Researcher: A single glutamate sits among prolines and hydrophobic side chains at this site on a MIP18 family-like domain-containing protein. The binder is an antibody Fv.

The target sequence is: MSELPSKEALLEALKVVKDPEIPVNVVDLGLIYRLEVKEGGEVDIDMTLTSMGCPVQDMIQADAELACVQVEGVKKVNVEFVWSPPWSPAKMSEDGKKQMRMFGFNF

The starting design is: VH: QVQLVQSGAEVKKPGASVKVSCKAFGYTSTRQFMHWVRQAPGQGLEWVGWIYFENGKANYAQKFQGRVTMTRDTSISTAYMELSRLRSDDTAVYYCARMALIFNVLRIWGQGTMVTVSS VL: DIQMTQSPSSVSASVGDRVTIACRASESIFDDLNWYQQRPGKAPQLLIYAASYSMSGVPSRFSGSGSGTDFTLTINSLQPEDFATYYCQQNFSRTKTFGGGTKLEIK

In silico complex, binder last:
């Protein structure tokens, strides 16, 4: 019996992926724009960053792929970085905003 | 919260080398970039390069290529910048700074290390 | 390499004045522009990120604007503590380029 991963399990798994300096995860930062589970256990993830010149893009991609492949039923993970719509603070969860304010960022 | 503490001031002769350290306290991870920025007296900020803690890879501004070496010791959360073949125009305050993923900013700076190169 | 041209190199102003500092990039950097304040003898401090967002604790008299190649930092109603040097910095590329600085002096 083939079990497909749940979207909720994948989002929870992605919470281990955090900003290198500020320990706020990519889900709470609102960096996950799309998460689609396909038949056969292939997962597509559209991510964004706050800047196209971010030197950690490859690291974040690898971390997200690694986190998601640990979820039962995942066979392949495809992460794509997208820049439209532009990220804004409104994309953050309330917990994400609270954490970022503790580190000195206004929203 | 992260704090960066740098080694003390140095006085060097032309032709010598200097090695400045920068120790991180608080939240630490090997998945961190440490940047080095210098400032000559009365002058602007000049980016020297960065080092990635996890793998030790560094990227240097072209001006410093061949004279600067950045290293780190992950066990004590410390980055190092060594500048060789010093000359008088290397006299500057040398800062370490950490980068945040969000907005790609240099948010946390060390206190600076004055390096004086004089005969 | 992206060149950052900052003007003026210095400005003399009185408490209560409005000051505008310009920064121009040699190519479009979208909104990937930061502003730093440096007081004498101190490390630079981040004021504005992503062209227009203020760090926590930055007084409302500071504002940033612009996108593409042309950016400004405006300080309304100058206070004694605002006399410092200001730097713009681009984040678009993996190398980080600072403007030449603007020294704000008391008249």
């Amino acid at each position: 019996m083939s079990e497909l991963p749940s979207k909720e399990a994948l989002l929870e798994a992605l919470k281990v992926v955090k900003d290198p300096e500020i320990p706020v995860n990519v889900v709470d930062l609102g960096l996950i724009y799309r998460l689609e589970v396909k038949e056969g256990g292939e997962v597509d993830i559209d991510m964004t960053l706050t800047s196209m010149g971010c030197p950690v893009q490859d690291m974040i991609q690898a971390d997200a792929e690694l986190a998601c492949v640990q979820v039962e039923g995942v066979k392949k993970v495809n992460v794509e970085f997208v820049w439209s719509p532009p990220w804004s603070p409104a994309k953050m969860s309330e917990d994400g905003k609270k954490q970022m304010r503790m580190f000195g960022f206004n929203f | 919260q992260v704090q960066l503490v740098q080694s003390g001031a140095e006085v060097k002769k032309p032709g010598a080398s200097v090695k400045v350290s920068c120790k991180a306290f608080g939240y630490t991870s090997t998945r961190q970039f440490m940047h080095w920025v210098r400032q000559a007296p009365g002058q602007g900020l000049e980016w020297v390069g960065w080092i990635y803690f996890e793998n030790g890879k560094a990227n240097y501004a072209q001006k410093f290529q061949g004279r600067v070496t950045m290293t780190r010791d992950t066990s004590i959360s410390t980055a190092y910048m060594e500048l060789s073949r010093l000359r008088s125009d290397d006299t500057a305050v040398y800062y370490c700074a950490r980068m945040a993923l969000i907005f790609n900013v240099l948010r946390i700076w060390g206190q600076g290390t004055m390096v004086t190169v004089s005969s | 390499d992206i060149q950052m041209t900052q003007s003026p190199s210095s400005v003399s102003a009185s408490v209560g004045d409005r000051v505008t500092i310009a920064c121009r990039a040699s190519e479009s950097i979208f909104d990937d522009l930061n502003w730093y304040q440096q007081r004498p003898g101190k490390a630079p401090q981040l004021l504005i990120y992503a062209a227009s967002y203020s760090m926590s604790g930055v007084p409302s008299r500071f504002s940033g604007s612009g996108s593409g190649t042309d950016f400004t930092l405006t300080i309304n109603s100058l206070q004694p503590e605002d006399f410092a040097t200001y730097y713009c910095q681009q984040n678009f590329s993996r190398t980080k380029t600072f403007g030449g600085g603007t020294k704000l002096e008391i008249k």

How do they meet?

Modeller: All structures and outcomes here are computed predictions, with no measurement behind them. H: and L: mark the binder's heavy and light chains, each numbered sequentially, and unprefixed residues are the target's. The glutamate, Glu21, forms a salt bridge with H:Arg107. In the same loop, CDR-H3, H:Ile102 and H:Phe103 lie against Thr50, Trp87 and Phe105.

Researcher: How does H:I102R/H:F103L/H:R107M/L:D32R rate as a modification?

Modeller: Very harmful to predicted binding, so the start remains the current lead. It alters all three of those CDR-H3 residues, plus L:Asp32, which hydrogen-bonds to Ser51. The mutant cannot be placed reliably. Putting charge among hydrophobic residues and removing the salt bridge are plausible causes.

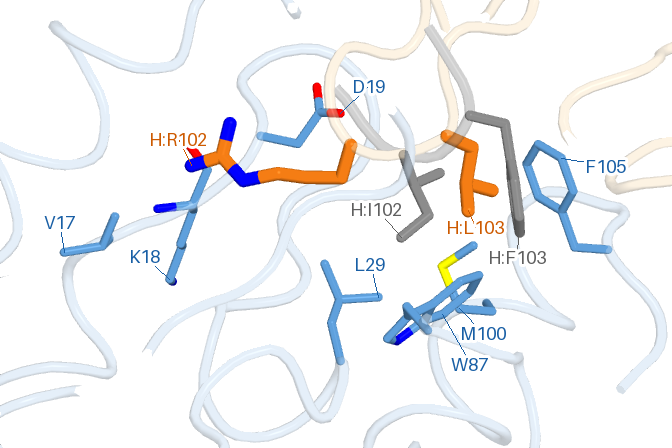
H:I102R/H:F103L is shown near Asp19, Trp87 and Phe105, with old side chains gray, new ones orange and target residues blue. Each close-up shows one of several predicted models, with close polar atoms joined by dashes; a bond that most other predictions lack is treated as absent in the text.

Researcher: Does H:Y27L/H:A100Y bring stronger binding than the current lead?

Modeller: No, predicted binding about matches it, and the lead stays. H:Leu27 gives up the tyrosine's contacts with Glu21 and Pro23. H:Tyr100 reaches Phe105 but lacks alanine's backbone hydrogen bond to Glu21. A new salt bridge from H:Arg98 to Glu21 may help offset the losses.

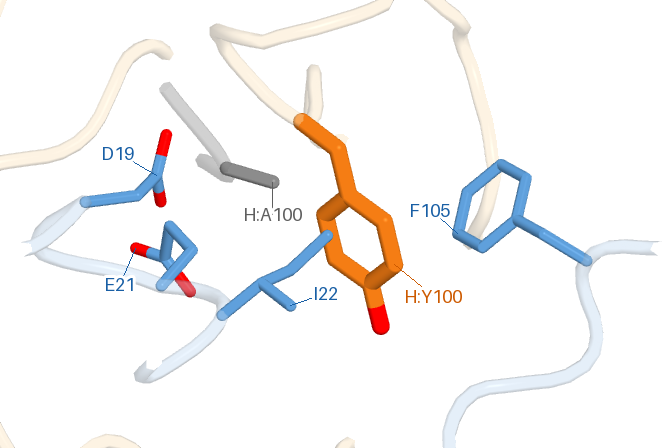
H:A100Y is shown beside Glu21, Ile22 and Phe105.

Researcher: Does H:N104H/H:R107D disrupt association?

Modeller: Yes, severely in the prediction, and it is dropped. H:Asn104 only grazes the stretch from Thr50 to Pro55, while H:Arg107 bonds to Glu21 and the backbone of target Phe103. No dependable structure emerges, but an aspartate could repel Glu21.

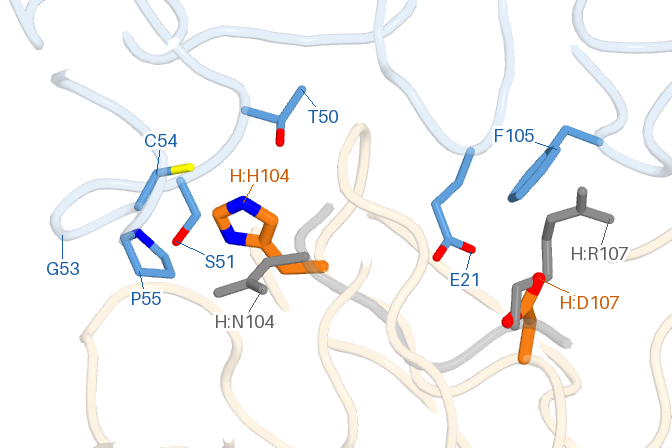
H:N104H/H:R107D is shown with Glu21, Ser51 and Phe105.

Researcher: In what direction, if any, would L:D32Q/L:F92M move binding?

Modeller: Predicted binding stays put, as does the lead. Glutamine keeps aspartate's hydrogen bond to Ser51, and methionine replaces phenylalanine against Met52. Those contacts appear to need neither the charge nor the ring.

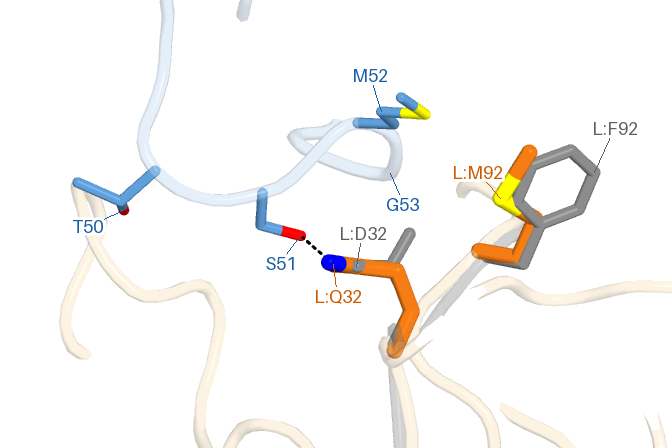
L:D32Q/L:F92M is shown beside Ser51 and Met52.

Researcher: Would H:F33W/L:Y49R leave binding unaffected?

Modeller: No, predicted binding drops, and the pair is set aside. H:Phe33 rests on Val56, while the framework residue L:Tyr49 lies against Phe105 and hydrogen-bonds to the Asn106 backbone. The mutant's placement is uncertain, so crowding by tryptophan or lost aromatic packing can only be suspected.

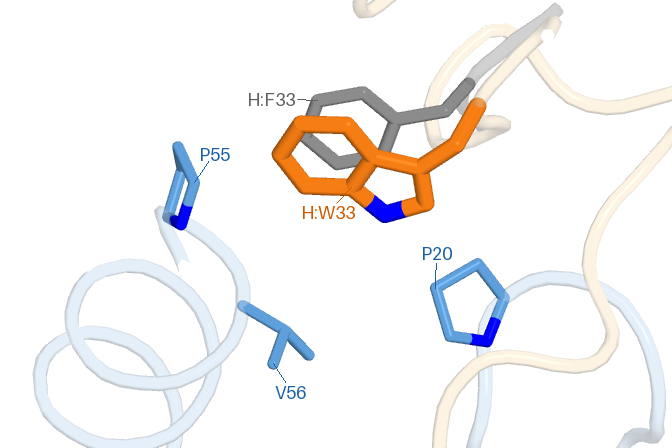
H:F33W is shown near Pro20, Pro55 and Val56.

Researcher: For H:Y27N/H:R31H/H:A100H/H:F103Y, which way does binding go, if either?

Modeller: Downward in the prediction, so the lead stands. The original residues supply packing around Glu21, the salt bridge from H:Arg31 to Asp63, and a ring against Trp87. With no trustworthy arrangement for the mutant, the contacts cannot single out a cause.

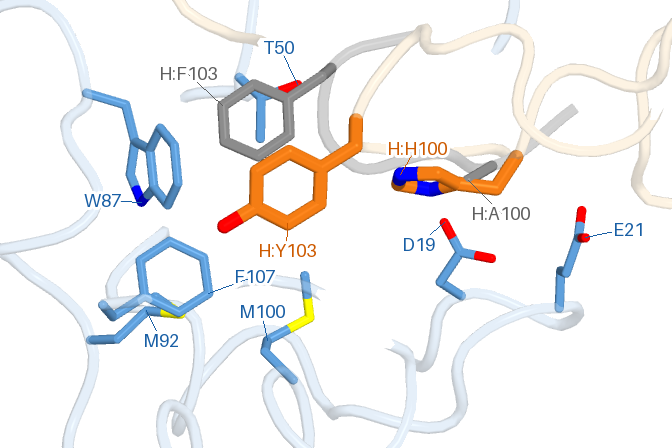
H:A100H/H:F103Y is shown with Glu21, Thr50 and Trp87.

Researcher: How does H:A100P/L:S93G rate?

Modeller: Beneficial to predicted binding, and it becomes the current lead. H:Pro100 still touches Glu21 and Ile22 but loses the backbone hydrogen bond. Elsewhere, H:Arg98 pairs with Glu21 and H:Ser29 meets Pro20. L:Gly93, like the serine, only brushes Gly53. Proline may steady CDR-H3, though neither substitution is tested alone.

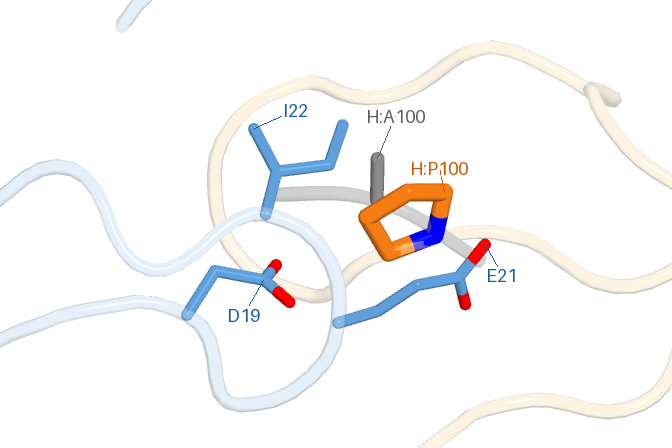
H:A100P is shown beside Asp19, Glu21 and Ile22.

Researcher: Does H:L101K/H:I102V/L:Y53A/L:S56G strengthen binding?

Modeller: No, predicted binding weakens greatly, and the lead holds. H:Leu101 sits against Pro20 and Val56, H:Ile102 against Lys18 and Asp19, L:Tyr53 against Pro89 and Phe107, and L:Ser56 against Gly104. The new contacts are unresolved, but burying a lysine while trimming the other side chains could be costly.

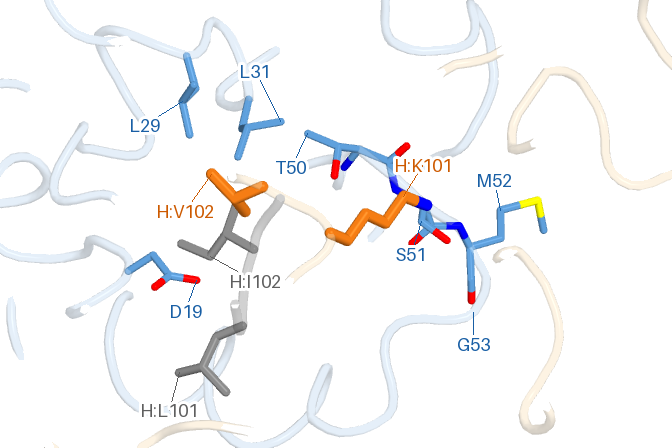
H:L101K/H:I102V is laid onto the earlier design's pose near Asp19, Leu29 and Thr50.

Researcher: Does L:Y49R/L:Y53V disrupt association?

Modeller: Yes, modelled association suffers badly, so it is discarded. Together these tyrosines cover Pro89, Phe105 and Phe107. The mutant has no reliable binding geometry, but the result suggests that this nonpolar patch prefers aromatic partners.

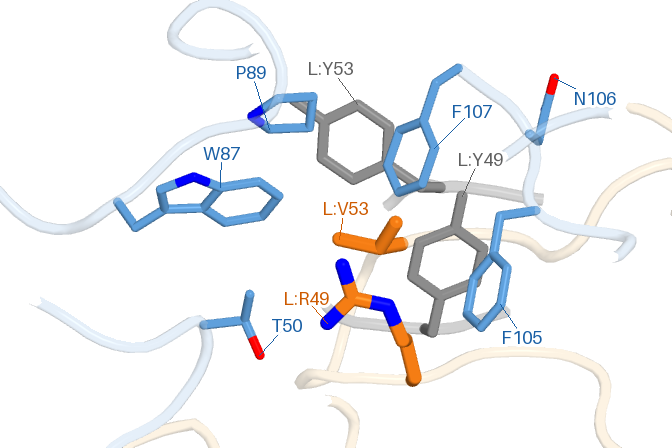
L:Y49R/L:Y53V is shown with Pro89, Phe105 and Phe107.

Researcher: In what direction, if any, would H:L101I move binding?

Modeller: Upward in the prediction, making this the current lead. Isoleucine keeps leucine's backbone hydrogen bond to Asp19 and its contacts with Pro20 and Val56, and adds packing against Asp19. H:Arg31 also reaches Pro20. This substitution earns the credit alone, perhaps because branching nearer the backbone fits better here.

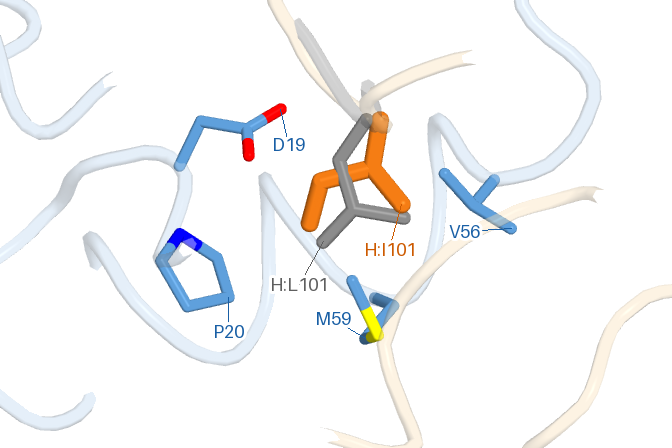
H:L101I is shown beside Asp19, Pro20 and Val56.

Researcher: Would H:S29T/L:F30N/L:D32N/L:G93T leave binding unaffected?

Modeller: Yes, essentially, as modelled, and it is not kept. H:Thr29 preserves the Pro20 contact, and L:Thr93 remains marginal at Gly53. L:Asn30 loses the phenylalanine's contact with Met52, and L:Asn32 the hydrogen bond to Ser51. Those may be dispensable, or offset by L:Arg94 meeting Pro55.

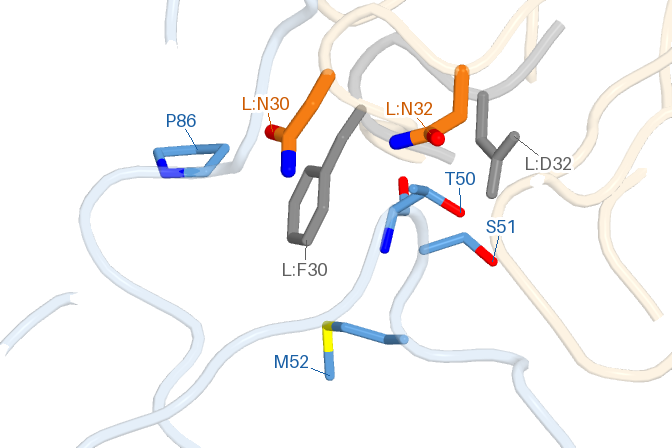
L:F30N/L:D32N is shown near Ser51, Met52 and Pro86.

Researcher: For H:F103M/H:V105W, what is the direction of any change?

Modeller: No real change is predicted, and the lead stays. H:Met103 keeps Thr50 and Met100 but trades Trp87 and Phe105 for Ile22 and Leu29. H:Trp105 leans on target Phe105, which valine hardly reaches. Hydrophobic coverage seems simply to be redistributed.

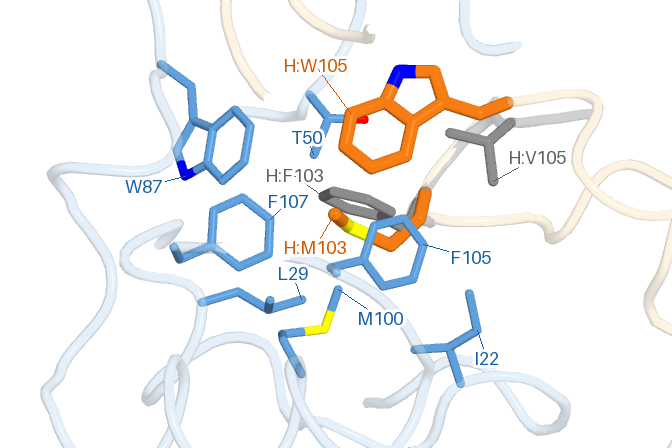
H:F103M/H:V105W is shown with Ile22, Trp87, Met100 and Phe105.

Researcher: How does H:Y52F/L:R94T rate?

Modeller: Beneficial to computed binding, and it becomes the current lead. H:Phe52 covers Val56 and Met59 as tyrosine does, so the hydroxyl looks unnecessary. L:Thr94 meets Gly53, whereas arginine has no consistent partner. Either substitution could account for the gain.

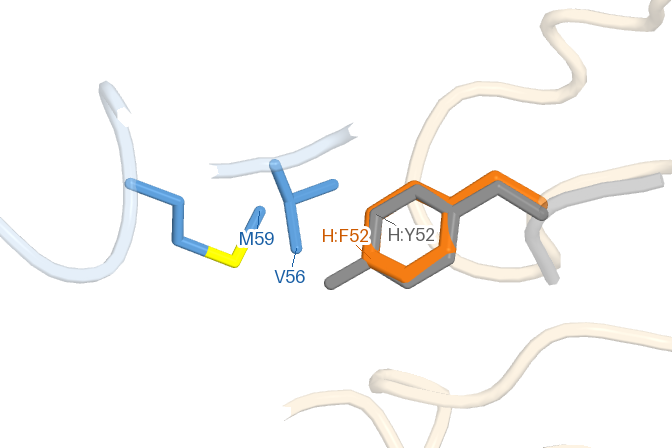
H:Y52F is shown beside Val56 and Met59.

Researcher: Does L:F92Y bring stronger binding?

Modeller: No, predicted binding is about level, and phenylalanine stays. Both residues lie against Met52 and form a hydrogen bond with Gly53, backbone to backbone. The hydroxyl apparently adds little.

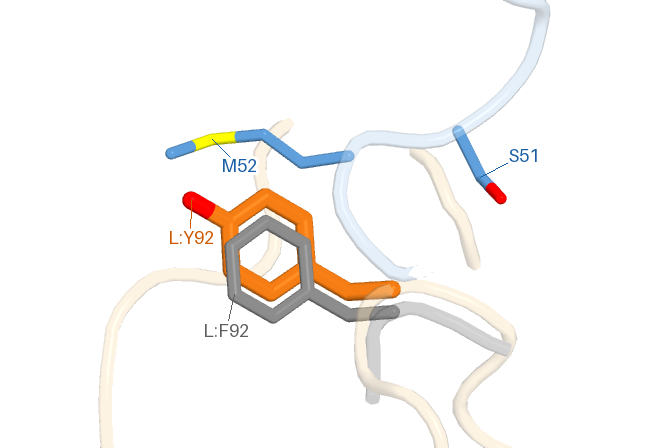
L:F92Y is shown near Ser51 and Met52.

Researcher: Does H:R107V/L:D32S disrupt association?

Modeller: Yes, predicted association weakens, and the lead is retained. H:Val107 still touches Phe105 but loses the Glu21 salt bridge and the hydrogen bond to target Phe103. L:Ser32, like the aspartate in this lead, only skims Thr50 and Ser51, so losing arginine is the likelier cause.

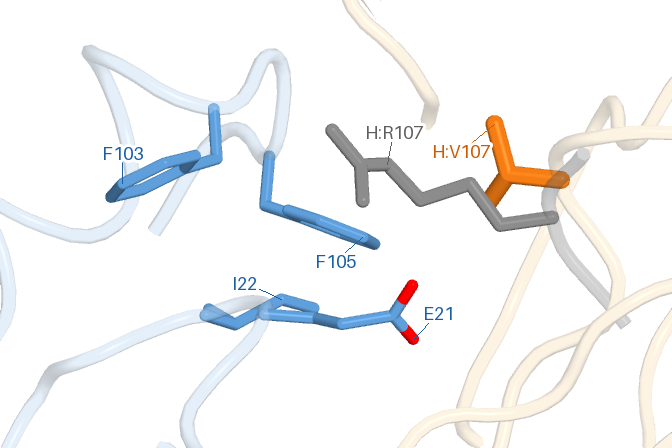
H:R107V is shown with target residues Glu21, Phe103 and Phe105.

Researcher: In what direction, if any, would H:F52W/H:F103L move binding?

Modeller: Downward, as computed, so it is left behind. H:Trp52 keeps Val56 and Met59. H:Leu103 retains Thr50, Met100 and Phe105 but loses Ile22, Trp87 and Phe107. Leucine may underfill this pocket, although tryptophan's bulk could contribute too.

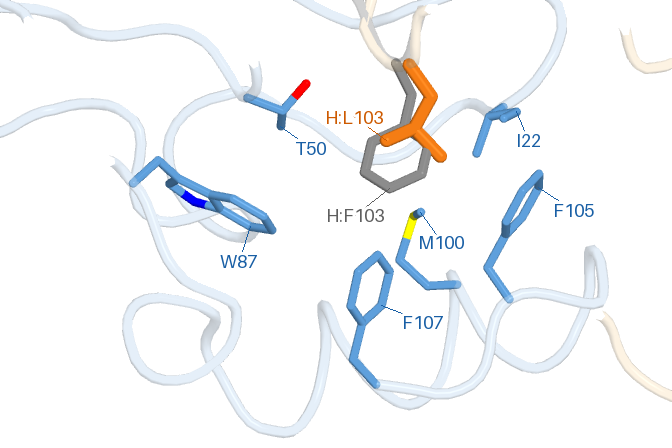
H:F103L is shown among Ile22, Trp87, Met100 and Phe107.

Researcher: Would L:F30N/L:D32N/L:N91D/L:T94I leave binding unaffected?

Modeller: No, predicted binding rises, and this becomes the current lead. L:Asn32 turns a glancing contact into a hydrogen bond with the Thr50 backbone, and L:Tyr49 regains Phe105 and Asn106. L:Asn30, L:Asp91 and L:Ile94 keep their predecessors' contacts with Pro86, Ser51 and Gly53, respectively. Both new asparagines also occur in an earlier neutral mutant, so the other substitutions or the changed background may matter.

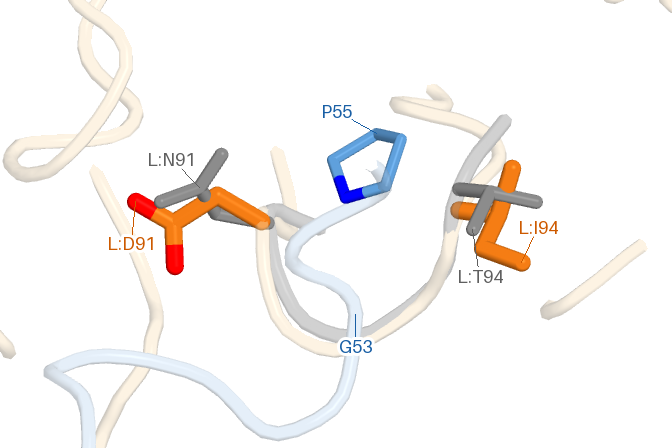
L:N91D/L:T94I is shown near Gly53 and Pro55.

Researcher: Which design is best overall?

Modeller: That one, with predicted binding far better than the start. It carries H:Y52F/H:A100P/H:L101I and L:F30N/L:D32N/L:N91D/L:S93G/L:R94I.

Its sequence is: VH: QVQLVQSGAEVKKPGASVKVSCKAFGYTSTRQFMHWVRQAPGQGLEWVGWIFFENGKANYAQKFQGRVTMTRDTSISTAYMELSRLRSDDTAVYYCARMPIIFNVLRIWGQGTMVTVSS VL: DIQMTQSPSSVSASVGDRVTIACRASESINDNLNWYQQRPGKAPQLLIYAASYSMSGVPSRFSGSGSGTDFTLTINSLQPEDFATYYCQQDFGITKTFGGGTKLEIK

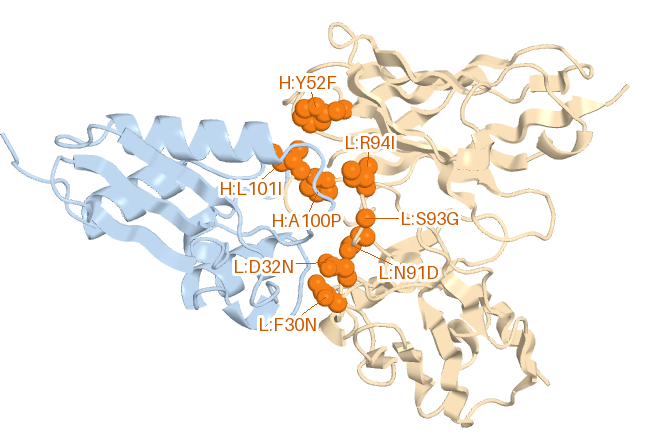
The whole complex is shown with the target pale blue, the binder pale orange and side chains that differ from the start as orange spheres.

Researcher: What does this target want from a binder?

Modeller: The predictions favor a hydrophobic CDR-H3 tip flanked by positive charge. H:Pro100 sits against Glu21 and Ile22, H:Ile101 and H:Ile102 hold Asp19 through their backbones, and H:Phe103 packs among Ile22, Trp87 and Met100. Methionine is tolerated there alongside H:Trp105. H:Arg98 and H:Arg107 pair with Glu21.

Around that core, they favor aromatic rings: H:Phe33 and H:Phe52 on Val56, and L:Tyr49 and L:Tyr53 across Pro89, Phe105 and Phe107. Near Thr50 to Gly53 the light chain has more freedom. L:Phe92 can give way to tyrosine, and the best combination includes polar L:Asn32 and L:Asp91 with nonpolar L:Ile94.

They argue against charge at H:Ile101 or H:Ile102, replacing H:Arg107, leucine or tyrosine at H:Phe103, tryptophan at H:Phe33 or H:Phe52, and removing the rings of L:Tyr49 and L:Tyr53. Each warning is an inference from mutants carrying several substitutions.